A tyrosine sat in a loop of the target, between a short helix and a strand whose backbone was open to pairing. That patch of endodeoxyribonuclease RUS, from Myxococcus, was the site for the 64-residue minibinder we are going to follow. All the structures and binding changes were computed predictions, and none was measured.

Here is the target: MLSPQPAATPQVPSTTPPLAEVRLSLPWPPSGNRYWRSDRGATPHTSDEGKAYKAQVKASHMGQRALKGPVVLSATLYPPTRQKSDLGNRLKVLEDALELVAYLNDNQVRRYRDVAFADGAHGKAARVEVVLEGQEWATPAEVEAERVRRAEQARKRRATLARNRAAKKLDGLRVTPAVRRGGVA

And here is the starting binder: QSIEKIIEVPTKKGIRTIRLWGYRKGDATIFQVEINRKNLSEDDKEDYLNVMLSAISEIVRALQ

Predicted complex (target, then binder):
């Protein structure tokens, strides 16, 4: 009788050495709940703690060239305590903090090759060791263009938030049900 | 002692796949994940990544 077949191991692609590699040591990131803030009815935005973490990552890696195109991410997370909570959200945080430092946009991350969650409590040695593999470096002009695009995006989000708050306030002041408006093309 | 998941996520840009493989190695749990979040709206991207994070959590529990 043949043995039951185990689940197939994912096929590891034939590796070609990356044309560009980034290695960074990052401070232990805040949790996603502390990194982003959610104003009522609005898209989450980076909190003050999140901005501080991003600034720390940027300041610690001044001169780091950014990758463009598809990126493969590997990371080893060394947590400060034995708690296993929120590990996935820490990955989202470090990816956001690496934008305009090691790559242009987290959409470039197409694969997580080896994301390791180290056991144990690392205390003051808590950190994330990151390896990024890519094919091409972004030019300074491309990095600046993305920075400008990001700033415009943030301005638009703040404007939308302000409009939503104003609209909600007006609805609260109405004496009769709001007049239903037809769709606009 | 490994777990693989392949998940299809509907989006406004069509179905996007998440492929995950998780296993224990020494004192660590290790994941390989393949995703495609290119050109997704912010809402679709959040939903897509939350599916990935939920699957990672499920695999972590299963590998304990």
């Amino acid at each position: 009788m043949l043995s039951p077949q185990p689940a197939a191991t994912p096929q590891v692609p034939s590796t070609t050495p990356p044309l560009a590699e980034v290695r960074l040591s990052l401070p232990w990131p805040p949790s996603g709940n502390r990194y982003w803030r959610s104003d009522r009815g609005a898209t989450p935005h980076t909190s003050d703690e999140g901005k501080a973490y991003k600034a720390q990552v940027k300041a610690s890696h001044m001169g780091q060239r950014a990758l463009k195109g598809p990126v493969v991410l590997s990371a080893t997370l060394y947590p400060p305590t034995r708690q296993k909570s929120d590990l996935g959200n820490r990955l989202k945080v470090l990816e956001d903090a690496l934008e305009l430092v090691a790559y242009l946009n987290d959409n470039q991350v197409r694969r997580y090759r080896d994301v390791a969650f180290a056991d144990g409590a690392h205390g003051k040695a808590a950190r994330v060791e990151v390896v990024l593999e890519g094919q091409e470096w972004a030019t300074p002009a491309e990095v600046e263009a993305e920075r400008v695009r990001r700033a415009e995006q943030a301005r638009k989000r703040r404007a939308t938030l302000a409009r939503n708050r104003a609209a909600k306030k007006l609805d609260g002041l109405r004496v009769t049900p709001a007049v239903r408006r037809g769709g606009v093309a | 002692q490994s777990i693989e998941k392949i998940i299809e996520v509907p989006t406004k840009k069509g179905i996007r796949t998440i492929r995950l493989w998780g296993y224990r190695k020494g004192d660590a749990t290790i994941f390989q994940v393949e995703i495609n979040r290119k050109n997704l709206s912010e809402d679709d991207k959040e939903d897509y990544l939350n599916v990935m994070l939920s699957a990672i959590s499920e695999i972590v529990r299963a590998l304990q």

In the starting model, the binder's third strand ran alongside the target, with binder T29, F31, V33 and I35 making backbone hydrogen bonds to target F117, V115, Y112 (our tyrosine) and R110, respectively. The binder's helix lay against target G88, K92 and Y112. Each mutant was made from the running best and compared with it, beginning with this design.

We begin in the binder's third strand, where E34->R greatly reduced predicted binding. The glutamate had rested against target R111, and with arginine the binder could no longer be placed reliably. A positive charge beside target R110, R111 and R113 was plausibly repelled, though there were no dependable new contacts to inspect.

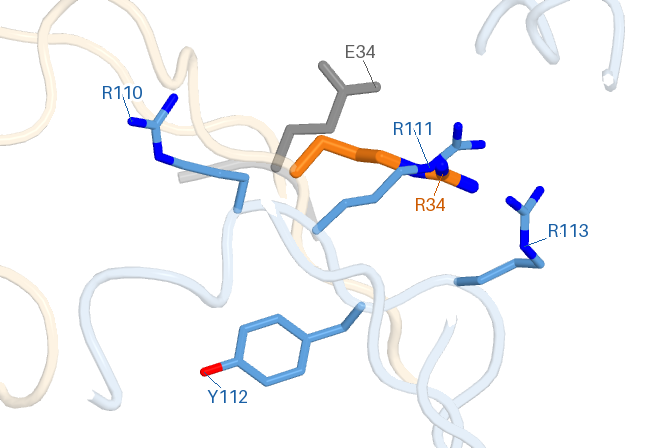
E34->R laid onto the earlier design's pose, with the old side chain gray, the new one orange, and target R110, R111, Y112 and R113 blue. Throughout, dashed lines are the polar contacts of just the one model drawn; the description keeps to bonds found in a majority of the models.

With L53->F, in the binder's helix, predicted binding improved greatly. Leucine had touched target G88 and K92, and phenylalanine reached L91 as well. Glycine leaves room on a helix surface, which the ring may have filled more snugly. Elsewhere, binder R37 picked up target D106, while binder E4 left target P10. This mutant became the running best.

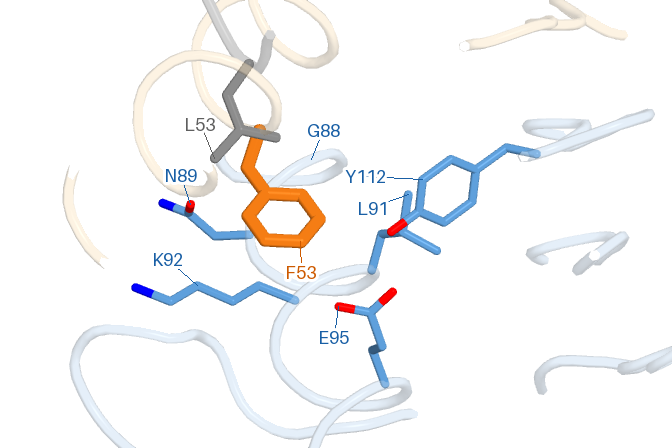
L53->F among target G88, L91, K92 and Y112.

At the same position, F53->I left predicted binding essentially unchanged. Isoleucine kept target G88 and K92 and traded L91 for N89. So neither an aromatic ring nor the L91 contact seemed necessary. Shape may have mattered, but the contacts did not explain why isoleucine served where its isomer leucine fell short. F53 stayed.

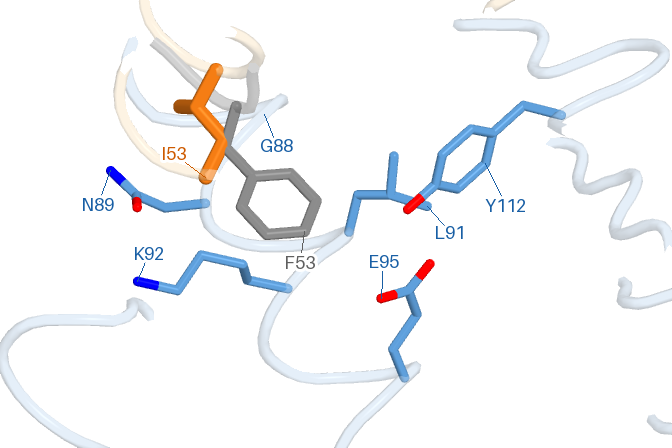
F53->I beside target G88, N89, L91 and K92.

Back on the third strand, T29->Y brought a large reduction in predicted binding. The backbone hydrogen bond to target F117 survived, and the ring added contacts with target K84 and F117, while binder D27 stopped leaning on target D119. Notice that added contact did not mean a better design. Perhaps the bulky ring disturbed this end of the strand pairing.

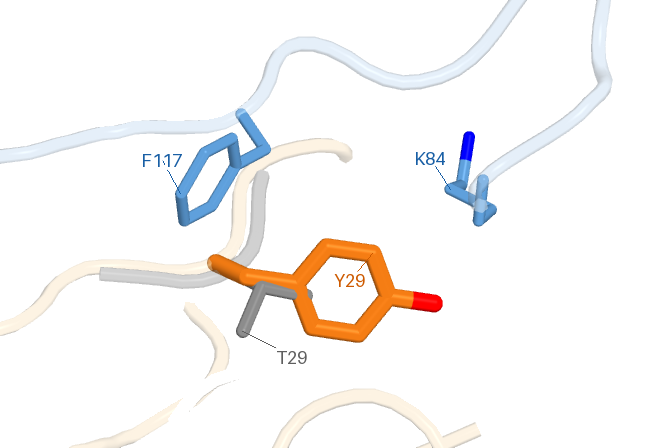
T29->Y with target K84 and F117.

At the binder's C terminus, Q64->W made no real difference to predicted binding. Glutamine had touched target K84, and tryptophan extended to L87 and D119 too. Chain ends are often mobile, which may be why the extra surface earned nothing.

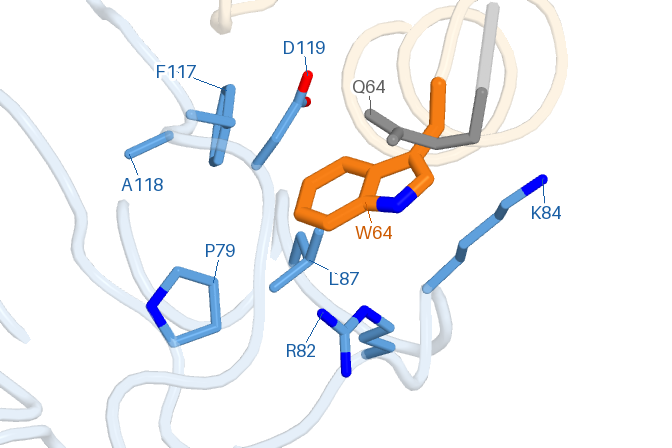
Q64->W near target K84, L87, F117 and D119.

The helix mutation D43->S left predicted binding about where it was. Neither side chain held a lasting contact with the target. Binder W21 newly met target A8, and binder R37 met target V109, without evident benefit.

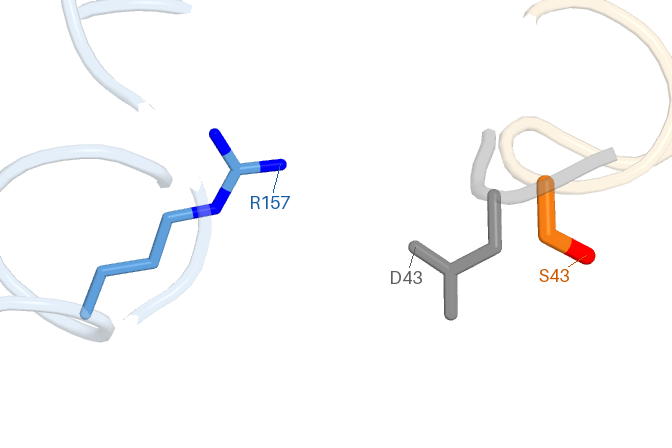
D43->S shown with target R157.

After Q64->L, predicted binding was effectively unchanged. Leucine lay against target K84 just as glutamine had, suggesting that the amide group contributed little there.

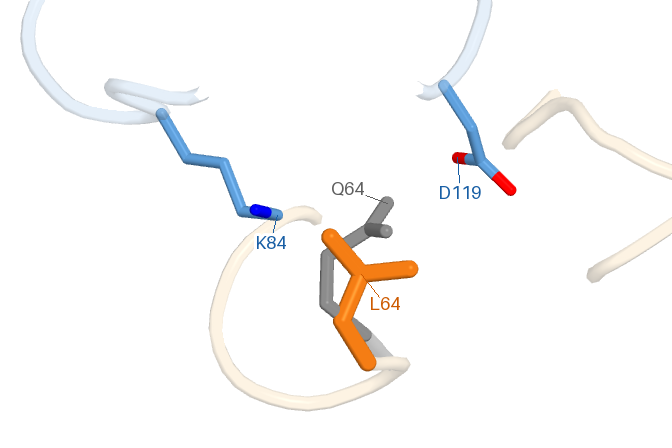
Q64->L with target K84 and D119, the old binder laid onto the new pose.

In the helix, F53->E reduced predicted binding. Glutamate kept target G88 but gave up L91 and K92, and sat against the negatively charged target D86. Binder L49 came to touch target K92, and binder R37 lost its packing with target D106. Charge repulsion and the loss of a well-fitted nonpolar group were likely costs, and the running best kept F53.

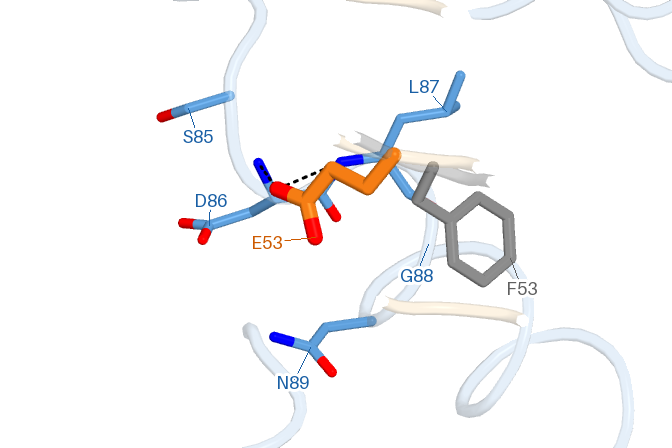
F53->E near target D86, L87 and G88, the old binder laid onto the new pose.

In the middle of the third strand, F31->I improved predicted binding. Both residues made the backbone hydrogen bond to target V115 and rested on target F117, and binder I35 lost its contact with target Y112, so the contacts offered no clear reason. Isoleucine is smaller and branches at its beta carbon, which suits a strand, and it may have fitted this space more easily. I31 joined F53 in the running best.

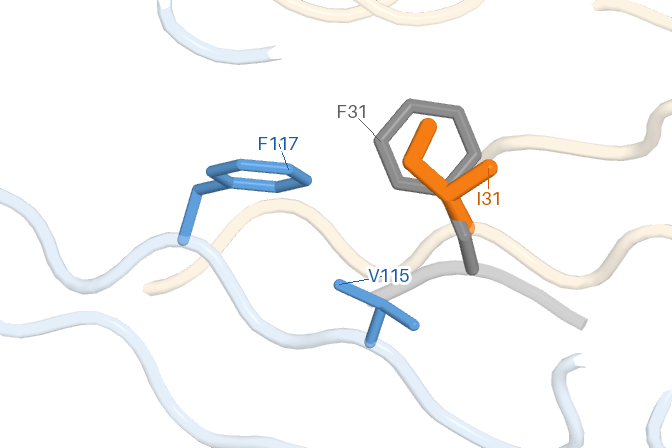
F31->I against target V115 and F117.

Over in the binder's second strand, K25->L produced no appreciable change in predicted binding. Neither lysine nor leucine engaged the target consistently, so the lost charge probably mattered little to the interface.

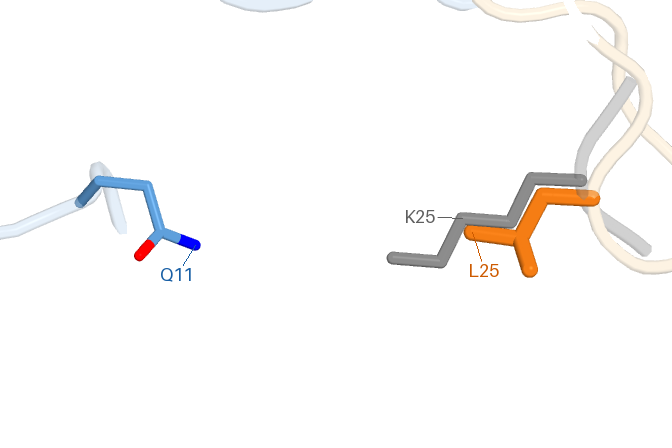
K25->L shown with target Q11.

When the third strand took V33->M, predicted binding was reduced. Methionine, like valine, made a backbone hydrogen bond to target Y112 and lay against it. The differences appeared elsewhere: binder W21 and I35 gained contact with target P6 and Y112, respectively, but binder K38 approached the similarly charged target R110, and binder R37 lost a hydrogen bond to the backbone of target V109. The longer side chain may have nudged the neighbouring loop out of place.

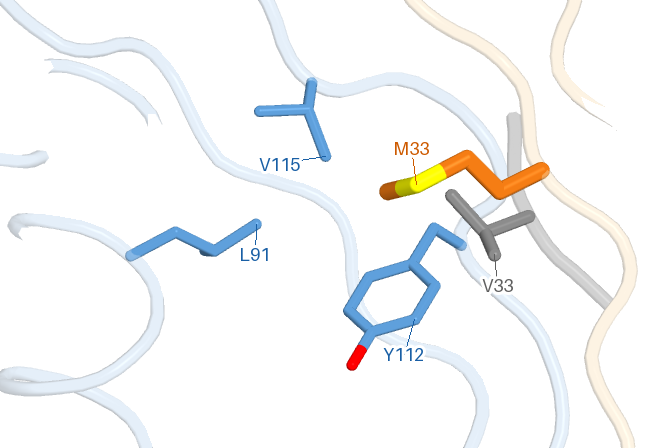
V33->M among target L91, Y112 and V115.

The mutation I31->Y sharply reduced predicted binding. Isoleucine had paired with target V115 and touched target F117, whereas the tyrosine mutant gave no trustworthy arrangement of the complex. Put the variants in order and you have isoleucine ahead of phenylalanine, with tyrosine far behind isoleucine. That suggested a confined, nonpolar space, awkward for a ring and more so for one bearing a hydroxyl.

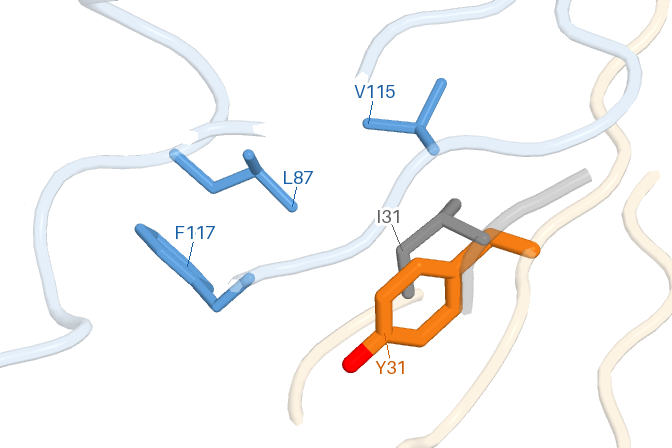
I31->Y with target L87, V115 and F117.

With L49->N, in the helix, predicted binding improved. Neither residue kept a steady hold on the target, but other contacts shifted. Binder I35 gained a backbone hydrogen bond to target R110 and packing against R110 and R111. Binder R37 let go of target N107 and lost hydrogen bonds to target Y112 and the V109 backbone. The benefit may have been indirect, through better seating of the strand's end. N49 was carried forward with I31 and F53.

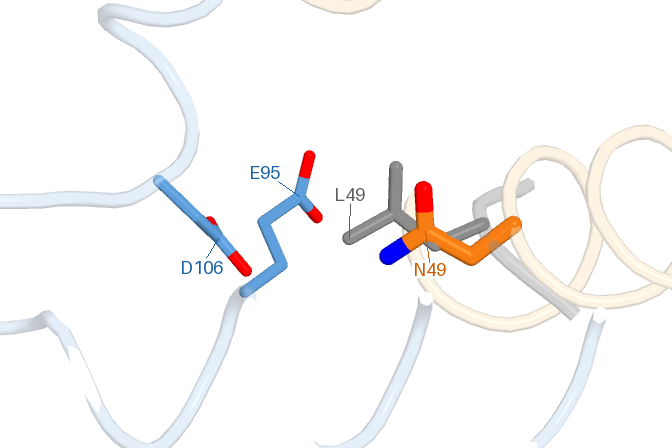
L49->N near target E95 and D106.

In the loop after the third strand, R37->A reduced predicted binding. Arginine had formed a salt bridge with target E95 and a hydrogen bond to the backbone of target D106, and alanine made no lasting contact. Binder K45 and Q64 also lost their respective hydrogen bond to target N107 and contact with target K84, although binder M52 gained target Y112. This acidic patch apparently suited a long, positive side chain, and R37 remained.

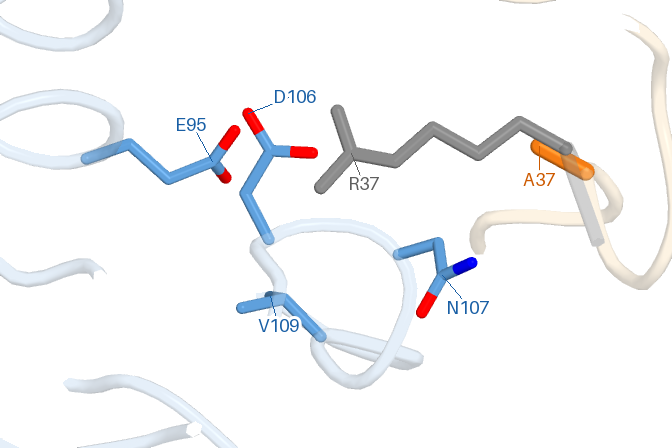
R37->A beside target E95, D106, N107 and V109.

For I30->M, on the third strand, predicted binding came out much the same. Either side chain lay across target D114 and A116, so this position seemed to accommodate methionine more readily than binder position 33 had.

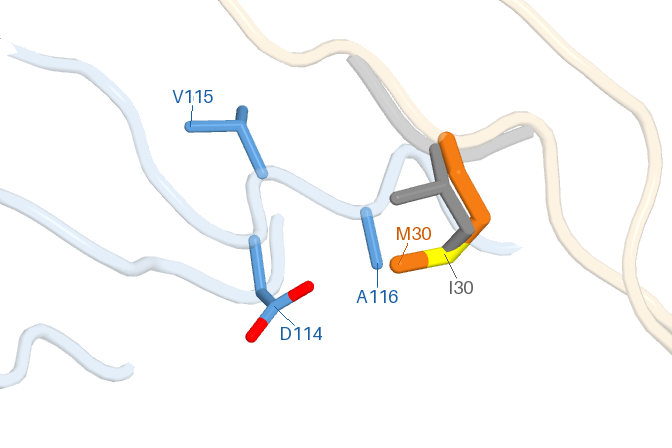
I30->M alongside target D114, V115 and A116.

On the second strand, W21->H left predicted binding practically unchanged. Tryptophan had touched target T9, while histidine found no regular partner. That contact with the target's proline-rich N-terminal stretch was apparently dispensable.

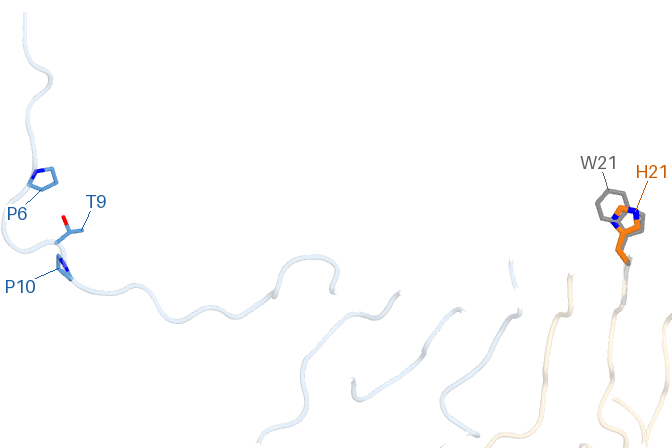
W21->H near target P6, T9 and P10.

Toward the end of the helix, V60->L did not noticeably alter predicted binding. Valine had touched target F117, and leucine added target L87. There seemed to be room for the larger group but no reward for it, so V60 stayed.

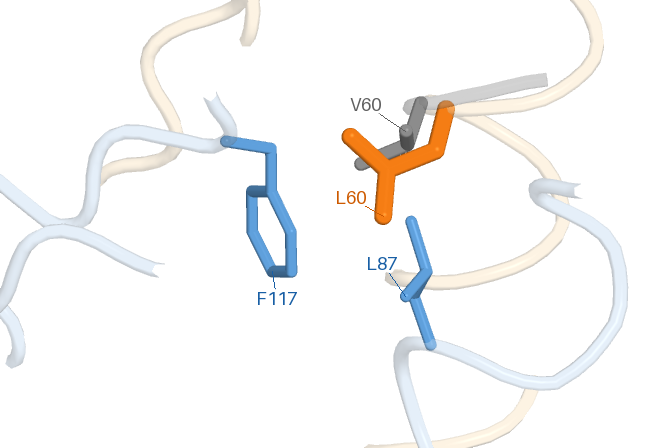
V60->L with target L87 and F117.

The best design overall therefore combined L53->F, F31->I and L49->N. Its modelled interface was confident, and its predicted binding was greatly improved over the start.

Here is its sequence: QSIEKIIEVPTKKGIRTIRLWGYRKGDATIIQVEINRKNLSEDDKEDYNNVMFSAISEIVRALQ

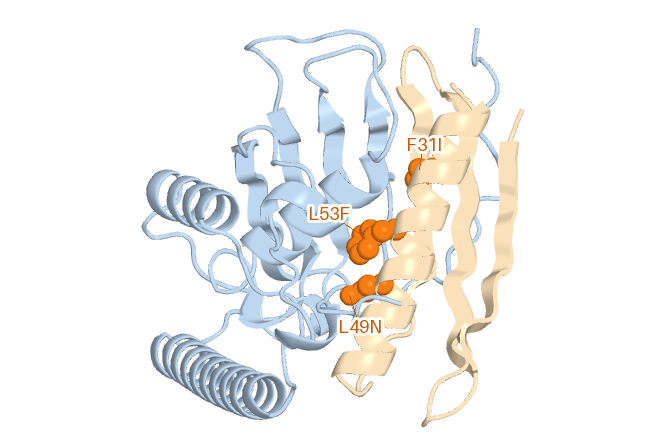
The whole final complex, with the target pale blue, the binder pale orange, and the changed side chains I31, N49 and F53 as orange spheres.

So what did this target want from a binder? The predictions favored a strand paired along target R110 to F117, with compact, beta-branched side chains: threonine at binder position 29, isoleucine at 31 and valine at 33. They favored phenylalanine or isoleucine at binder position 53, over target G88 and K92, and asparagine over leucine at 49, for reasons that seemed indirect. They also favored complementary charges, with binder E34 beside target R111 and binder R37 reaching target E95.

Binder positions 21, 25, 30, 43, 60 and 64 tolerated the substitutions tried. What the predictions argued against in the binder was tyrosine at 29, an aromatic ring at 31, methionine at 33, arginine at 34, trimming 37 to alanine, and leucine or glutamate at 53.